The target is a DUF4129 domain-containing protein from Thermus tengchongensis, and the sequence used here may be a single domain of it. The site is formed by helices from the beginning, middle and end of the chain, together with a proline-rich C-terminal tail. The binder is a nanobody, numbered sequentially along its chain. Every structure and binding outcome described here comes from computation, and none has been measured.

Target sequence: MPSPEAHRTRALRDAGLAEGLAREAPEWATVLLAHAAHHLLLGWTFARAGEDPFPESYEAAYRRMKQAGVPRRARKIHRELTRLAWKARYLCPSEEEAKALHQQAQALWEEPLGVLPPP

Starting nanobody: QVQLQESGGGLVQAGGSLRLSCAASGRLFRKLSFGWFRQAPGKEREFVATIYWNGDKTYYTDSVKGRFTISRDNAKNTVYLQMNSLKPDDTAVYYCAATLAWTVDPSRPTSWDYWGQGTQVTVSS

Modelled complex:
Amino acid sequence: MPSPEAHRTRALRDAGLAEGLAREAPEWATVLLAHAAHHLLLGWTFARAGEDPFPESYEAAYRRMKQAGVPRRARKIHRELTRLAWKARYLCPSEEEAKALHQQAQALWEEPLGVLPPP
Amino acid sequence: QVQLQESGGGLVQAGGSLRLSCAASGRLFRKLSFGWFRQAPGKEREFVATIYWNGDKTYYTDSVKGRFTISRDNAKNTVYLQMNSLKPDDTAVYYCAATLAWTVDPSRPTSWDYWGQGTQVTVSS
Repeated sequence: MPSPEAHRTRALRDAGLAEGLAREAPEWATVLLAHAAHHLLLGWTFARAGEDPFPESYEAAYRRMKQAGVPRRARKIHRELTRLAWKARYLCPSEEEAKALHQQAQALWEEPLGVLPPP
Repeated sequence: QVQLQESGGGLVQAGGSLRLSCAASGRLFRKLSFGWFRQAPGKEREFVATIYWNGDKTYYTDSVKGRFTISRDNAKNTVYLQMNSLKPDDTAVYYCAATLAWTVDPSRPTSWDYWGQGTQVTVSS
């Protein structure tokens, strides 16, 4: 099982990749920002509440985050980024639509993910 | 991606004060948690203090509580360690460390992704 720190390191890597793709492929930068937020919150969740059993779906991960005490604002950001990433991945956005999705995702990513106490 | 540069070290007499600075480069400053570590000759690098990325939570090792204060200035992309009532046992190279958002155990050096080169603090009796 990946450690909580491994998830955080992956979040950092995904956010860096998103920055590099933002101009060329804003729809994929959007997906990467959603993954970055997912890994940050999942790593925090596992540090606080353990990593077993590993959640098998996004909904299971979301429940574990809520049960572990991830603040509501952070969970809302996570859910909204996931929604933007789903649109980016599956709705075949135009170039302008993809840029707009990415701008929304970037703004959410730049917010503090709520107040996350030490796990 | 993130580079850290410490400054403010030097020689000071016991009972004196120093303020260390850690300047951070890059766009990620406001998403980073920061820590200070120190390493005396022949010893392992030891945790001193941490400040979380959301700015309100700090933690200190017991030997510095009440004497040292960690703070951050988001406008200047800088983290500070105010060190008061310095003792000879505080003599060490002080390192700034950073990681994205949170850390599981801030006392462990392996919990931190970025490190500065260090600044020497020497406290004479």

Each design makes substitutions in the template, the best nanobody up to that point. The starting sequence, which cannot be placed on the target with confidence, is the first template.

## Design 1: positions 31 and 99

As long as Lys31→Ile and Thr99→Leu are included, the binder is predicted to outbind the template by a wide margin. A defined complex emerges, with Ile31 in CDR1 resting against target Trp109 and Glu110, and Leu99 in CDR3 grazing target Arg8. Isoleucine plausibly suits the tryptophan better than a charged lysine does, although the credit cannot be divided. Both substitutions enter the template.

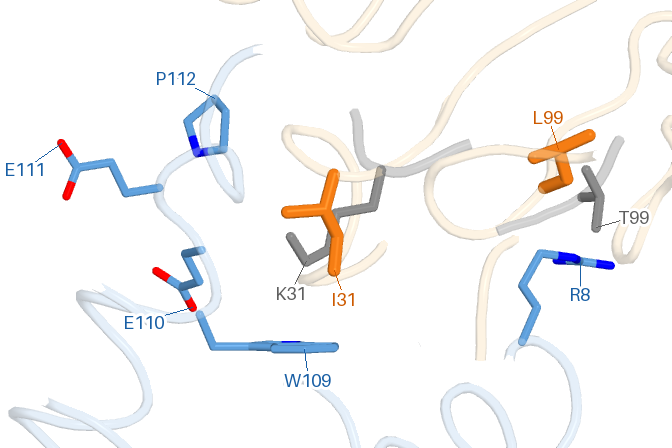
Lys31→Ile and Thr99→Leu near target Arg8, Trp109 and Glu110, with old side chains in gray, new ones in orange and target residues in blue. Only one of the repeated predictions is pictured each time, with dashes for its possible hydrogen bonds; some don't hold up in repeat predictions, and the text doesn't count them.

## Design 2: position 101

Predicted binding after Ala101→Pro is much weaker. The CDR3 alanine lies against target Leu40, whereas the proline variant has no reliable placement. Proline restricts the backbone and removes an amide hydrogen, so it may distort the loop. Alanine stays.

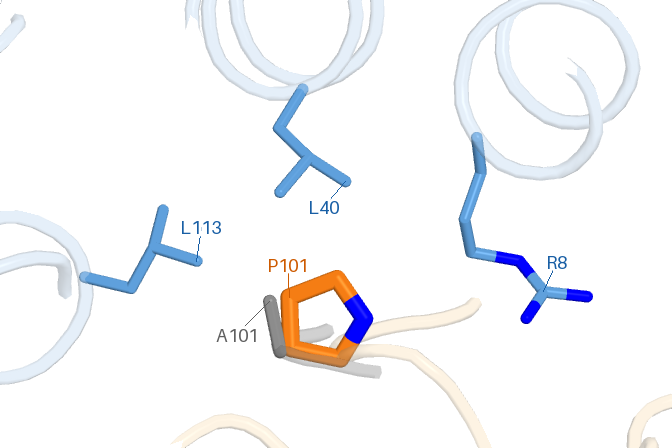
Ala101→Pro beside target Arg8, Leu40 and Leu113.

## Design 3: positions 27 and 30

With Arg27→Ile and Arg30→Glu, modelled affinity probably sinks far below the template's. In CDR1, Arg27 brushes target Glu110 and Arg30 has no lasting partner; without them, the binding mode becomes uncertain. Removing positive charge and adding negative charge may be unfavorable near that glutamate. Both arginines are kept.

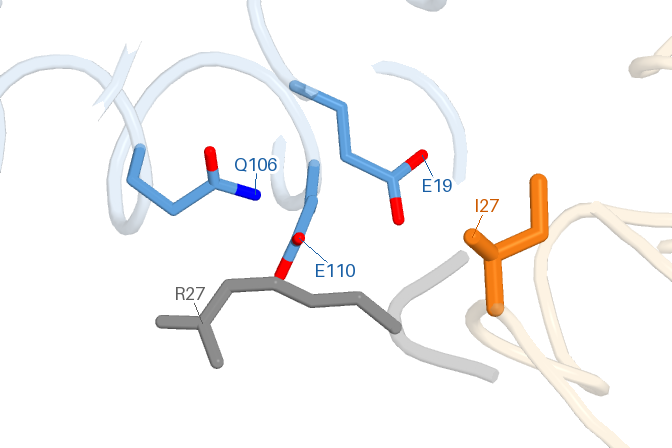
Arg27→Ile with target Glu19, Gln106 and Glu110.

## Design 4: positions 32 and 53

The Leu32→Phe, Trp53→Ala variant's predicted affinity for the target increases. Neither residue at CDR1 position 32 makes steady contact. In CDR2, Trp53 lies against target Pro112, Leu113 and Leu116, while the smaller alanine meets target Gly114. The binder's Asn54 gains a backbone-to-backbone hydrogen bond with that glycine and a contact with target Val115. Shedding bulk may let CDR2 settle closer, though Phe32 could also contribute from within the nanobody. Both are carried forward.

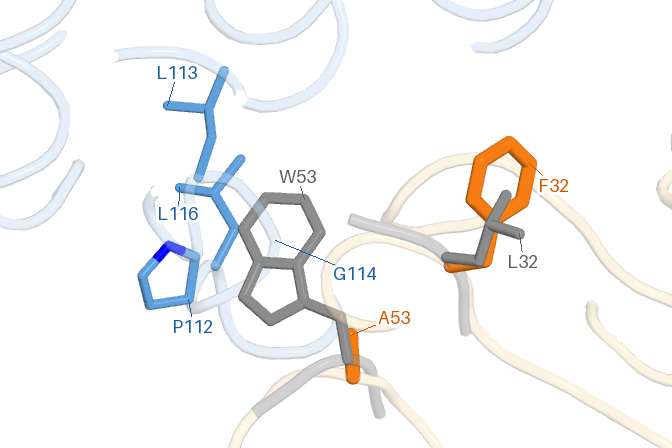
Trp53→Ala and Leu32→Phe, with target Pro112, Leu113, Gly114 and Leu116.

## Design 5: position 57

With Lys57→Ser included, the binder is expected to outbind the template. Both side chains at this CDR2 position contact target Pro118, and the binder's Leu100 now also reaches target Trp109. A short, neutral residue may sit more easily against the proline ring than a long, charged one. Ser57 joins the template.

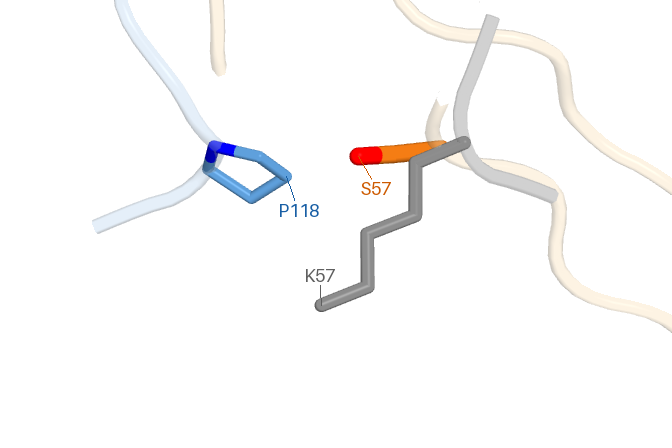
Lys57→Ser next to target Pro118.

## Design 6: positions 54 and 99

Computed binding after Asn54→Tyr and Leu99→Asp is far weaker. In the template, Asn54 skims target Gly114 and Leu116 through Pro118, and Leu99 only just reaches target Arg8. The variant cannot be positioned reliably. Tyrosine may crowd the tail, or aspartate may be costly to bury at the base of CDR3. Neither is retained.

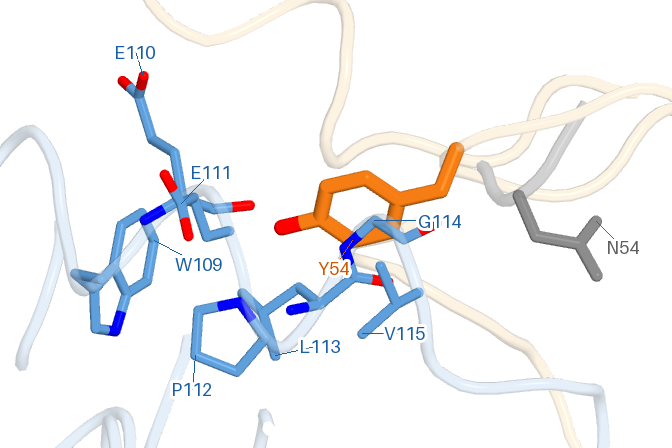
Asn54→Tyr laid onto the earlier design's pose, with target residues Trp109 through Val115.

## Design 7: positions 100 and 113

The Leu100→Tyr, Asp113→Tyr variant's predicted affinity probably falls well below the template's. In CDR3, Leu100 nestles among target Ala11, Leu12, Leu40 and Trp109, and Asp113 forms a salt bridge with target Arg8 while touching Leu12. Tyr100 contacts only target Arg8 and Leu12, and Tyr113 replaces the salt bridge with a hydrogen bond and packing. The binder's Ala101 and Trp102 also lose target Leu40. The rings seem to unseat the loop, and new contacts through the binder's Asn54 do not compensate. The template stands.

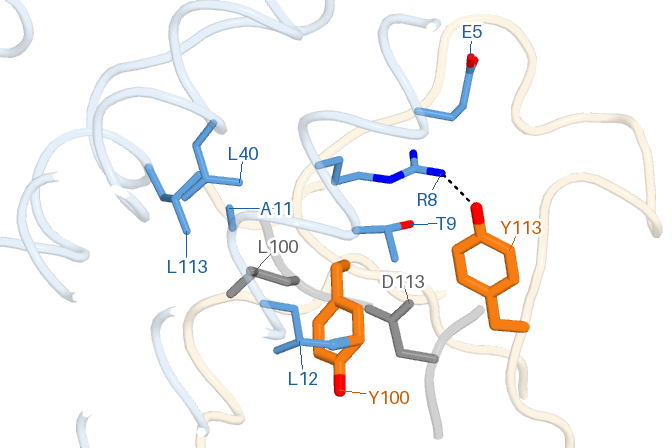
Leu100→Tyr and Asp113→Tyr among target Arg8, Ala11, Leu12 and Leu40.

## Design 8: positions 102 and 111

With Trp102→Gln and Ser111→Gln, modelled affinity for the target decreases sharply. Trp102 in CDR3 fits among target Pro4, Arg8, Gly43, Trp44 and Pro119, and hydrogen-bonds to Arg8 and the backbone of Leu40. Ser111 binds target Arg8 through its own backbone. No dependable complex forms with the glutamines. Loss of the broad indole ring is the likelier cause, but it is not tested alone. Both substitutions are dropped.

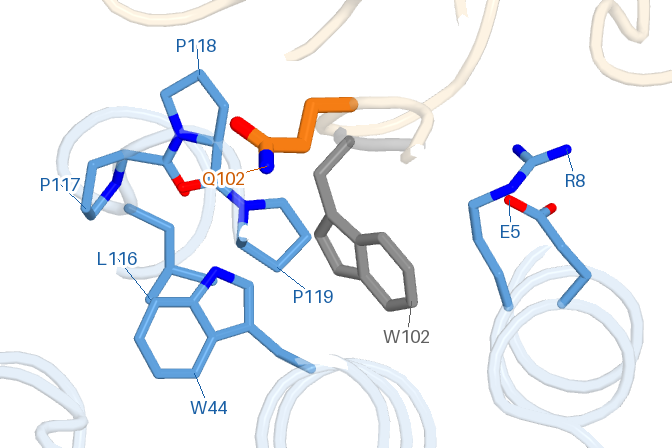
Trp102→Gln laid onto the earlier design's pose, with target Arg8, Trp44 and Pro119.

## Design 9: positions 52 and 54

As long as Tyr52→Val and Asn54→Ile are present, the binder is predicted to underperform the template badly. Tyr52 in CDR2 rests on target Pro118, which valine scarcely reaches. Ile54 meets target Pro112, Gly114 and Val115, while the binder's Tyr59 replaces Ser57 against Pro118. Aromatic rings pair well with proline, so losing Tyr52 may loosen the hold on the tail, though isoleucine may share the blame. Neither is kept.

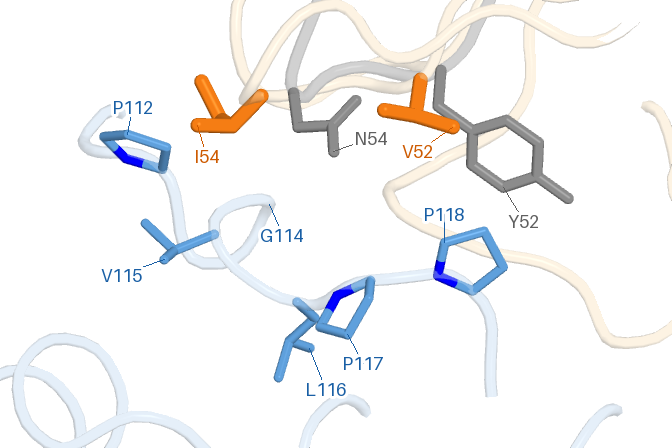
Tyr52→Val and Asn54→Ile along target Pro112 and Gly114 through Pro118.

## Design 10: position 113

Predicted binding after Asp113→Val is weaker. Valine keeps the contact with target Leu12 but cannot form the salt bridge to target Arg8. The binder's Leu100 also loses its backbone hydrogen bond to that arginine and its contact with target Trp109, and Ile31 leaves target Leu113. This lone substitution suggests that the charge pair steadies the wider interface. Aspartate remains.

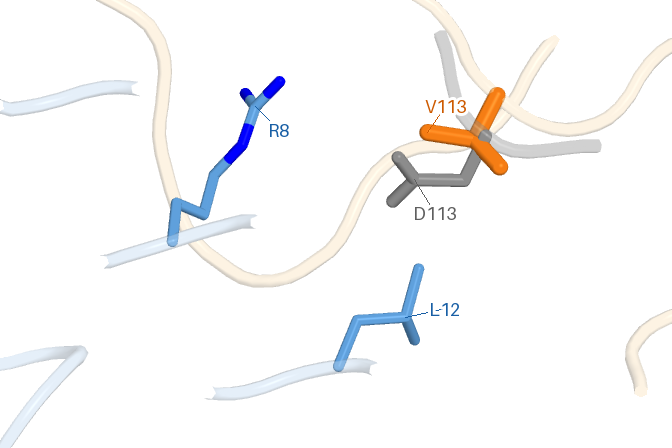
Asp113→Val beside target Arg8 and Leu12.

## Design 11: positions 31 and 101

With Ile31→Tyr and Ala101→Gly, computed affinity probably drops far below the template's. Tyr31 keeps isoleucine's contact with target Leu113 but trades Trp109 for Glu110 and Gly114. Gly101, lacking alanine's methyl group, gives up target Leu40. The binder's Leu100 comes away from target Ala11, Leu40 and Trp109, suggesting that the substitutions disrupt a shared hydrophobic cluster. The template is unchanged.

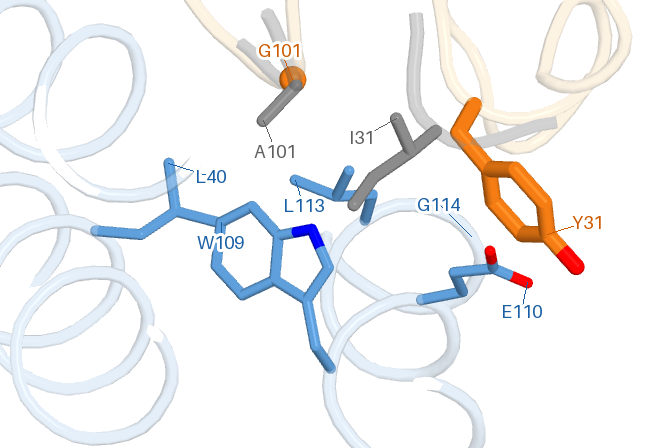
Ile31→Tyr and Ala101→Gly with target Leu40, Trp109, Glu110 and Leu113.

## Design 12: positions 53 and 113

The Ala53→Leu, Asp113→Trp variant's expected affinity for the target decreases. The nanobody adopts a different orientation, with position 53 moving from target Gly114 to Glu110. Trp113 lies against target Arg8 and Leu40, without aspartate's salt bridge. The lost charge pair may matter, but the rearrangement obscures each substitution's role. Neither is adopted.

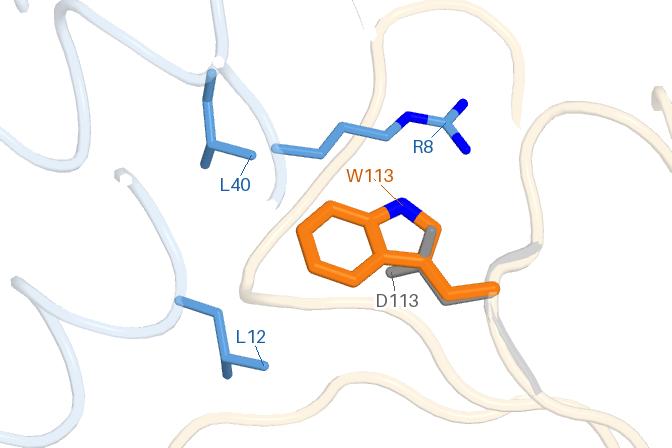
Asp113→Trp with target Arg8, Leu12 and Leu40, the old binder laid onto the new pose.

## Design 13: positions 53 and 100

With Ala53→Ser and Leu100→Gln included, the binder is predicted to fall far short of the template. Ser53 sits somewhat more firmly against target Gly114. Gln100 retains leucine's backbone hydrogen bond to target Arg8 and its contact with Leu12, but loses Ala11, Leu40 and Trp109. The binder's Ile31 also detaches from target Trp109 and Leu113. A polar amide in this nonpolar patch is the more plausible cause. Both substitutions are discarded.

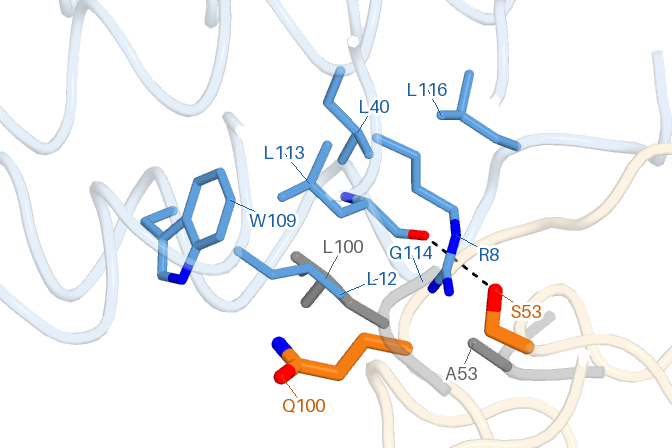
Leu100→Gln and Ala53→Ser with target Leu12, Leu40, Trp109 and Gly114.

## Design 14: positions 54 and 103

Modelled binding after Asn54→Phe and Thr103→Ser is weaker. Where asparagine only skims the tail, Phe54 lies along target Val115 through Pro118 and forms a backbone hydrogen bond with Gly114. Ser103 in CDR3 preserves threonine's hydrogen bond to target Glu5. The binder's Ser57 loses target Pro118, but the contacts do not readily explain the decline. The template stays.

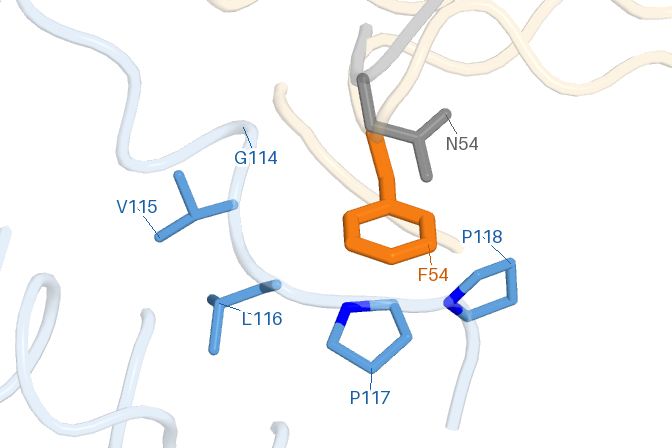
Asn54→Phe along target Gly114 through Pro118.

## Design 15: position 30

The Arg30→Gly variant's predicted affinity probably stays level with the template's. Either residue merely grazes target Gly114, so this arginine appears dispensable. In hindsight, design 3 more likely suffers from losing Arg27 or introducing glutamate. With no gain, Arg30 is kept.

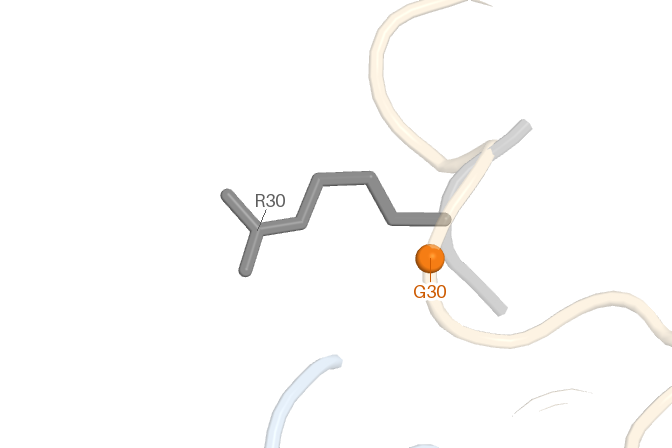
Arg30→Gly, with no target residue close enough to be drawn.

## Design 16: position 59

The Tyr59→Gln variant's computed affinity for the target is maintained. The CDR2 tyrosine has only a glancing contact with target Pro118, and glutamine has no steady partner, as expected of a peripheral position. The template keeps tyrosine.

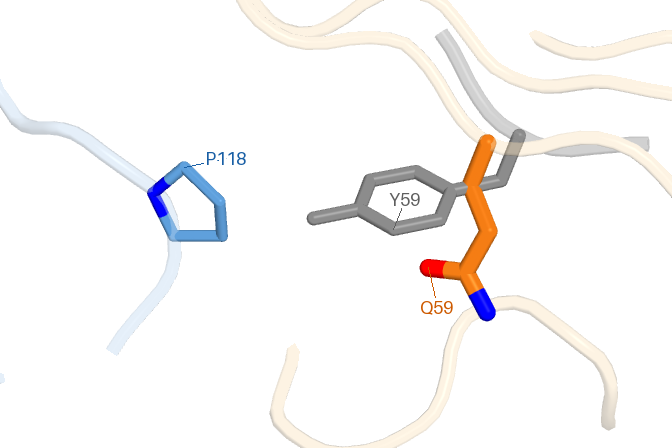
Tyr59→Gln near target Pro118.

## Design 17: position 113

As long as Asp113→Leu is included, the binder is predicted to underperform the template by a wide margin. The salt bridge with target Arg8 disappears, and leucine hardly reaches target Leu12. The binder's Leu100 loses its hydrogen bond to target Arg8 and its contact with Trp109, while Ala101 leaves target Leu40. As with valine, a nonpolar side chain seems unable to replace the charge. Asp113 is retained.

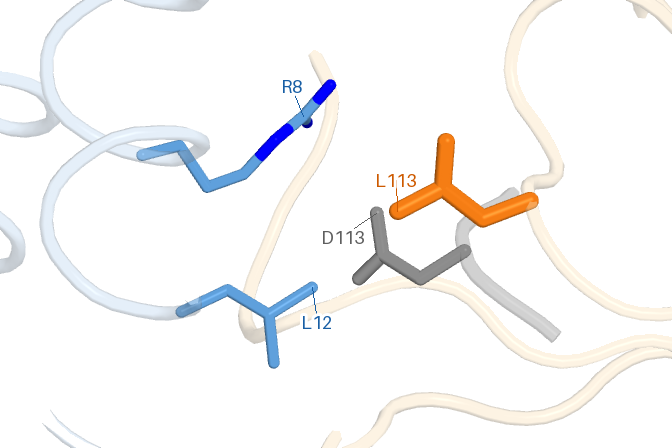
Asp113→Leu beside target Arg8 and Leu12.

## Design 18: position 114

Predicted binding after Tyr114→Arg is about the same. The CDR3 tyrosine rests on target Leu12, which arginine only brushes. New contacts may offset this, as the binder's Gln1 reaches target Leu12 and Gly16, and Phe32 also meets Leu12. The substitution is not carried forward.

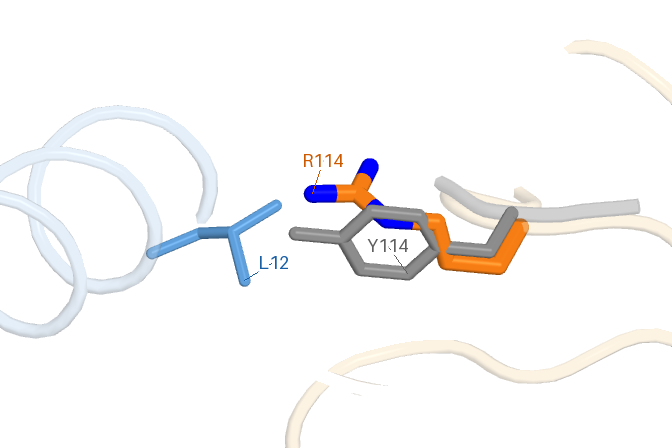
Tyr114→Arg next to target Leu12.

## What the predictions favor

The best nanobody overall is design 5, carrying Lys31→Ile, Leu32→Phe, Trp53→Ala, Lys57→Ser and Thr99→Leu. It is predicted to bind far better than the starting sequence, although its modelled interface is only moderately certain.

Final nanobody: QVQLQESGGGLVQAGGSLRLSCAASGRLFRIFSFGWFRQAPGKEREFVATIYANGDSTYYTDSVKGRFTISRDNAKNTVYLQMNSLKPDDTAVYYCAALLAWTVDPSRPTSWDYWGQGTQVTVSS

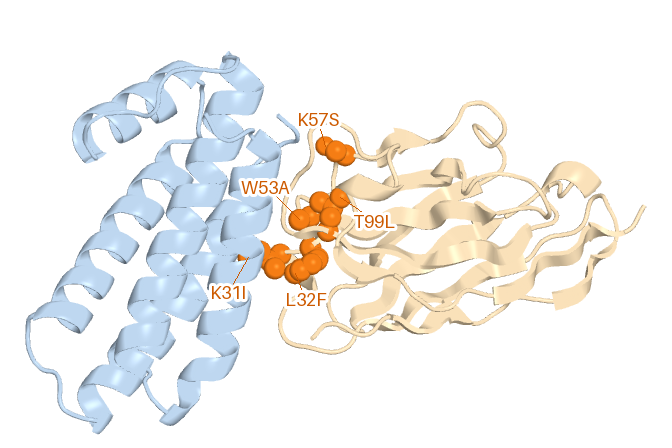
The whole final complex, with the target in pale blue, the binder in pale orange and side chains that differ from the start as orange spheres.

The predictions favor an interface carried by CDR3. Binder position 113 calls for aspartate to pair with target Arg8, which also hydrogen-bonds to the backbone of the binder's Leu100, Trp102 and Ser111. The nonpolar patch of target Leu12, Leu40, Trp109 and Leu113 suits aliphatic side chains, supplied by Ile31, Leu100 and Ala101. A large aromatic residue at binder position 102 fills the space beside target Trp44, and a hydroxyl at 103 meets target Glu5.

Around this core, the favored binder has Arg27 in a salt bridge with target Glu110, a small residue at 53, and Tyr52 and a short Ser57 against target Pro118. Binder positions 30, 59 and 114 tolerate the replacements tried.

The clearest things to avoid, each tested alone, are proline at binder position 101 and a nonpolar residue in place of Asp113. Evidence from paired substitutions is less certain, but it argues against tyrosine at 31, tyrosine or glutamine at 100, glycine at 101, loss of the rings at 52 or 102, and bulky hydrophobic side chains at 54.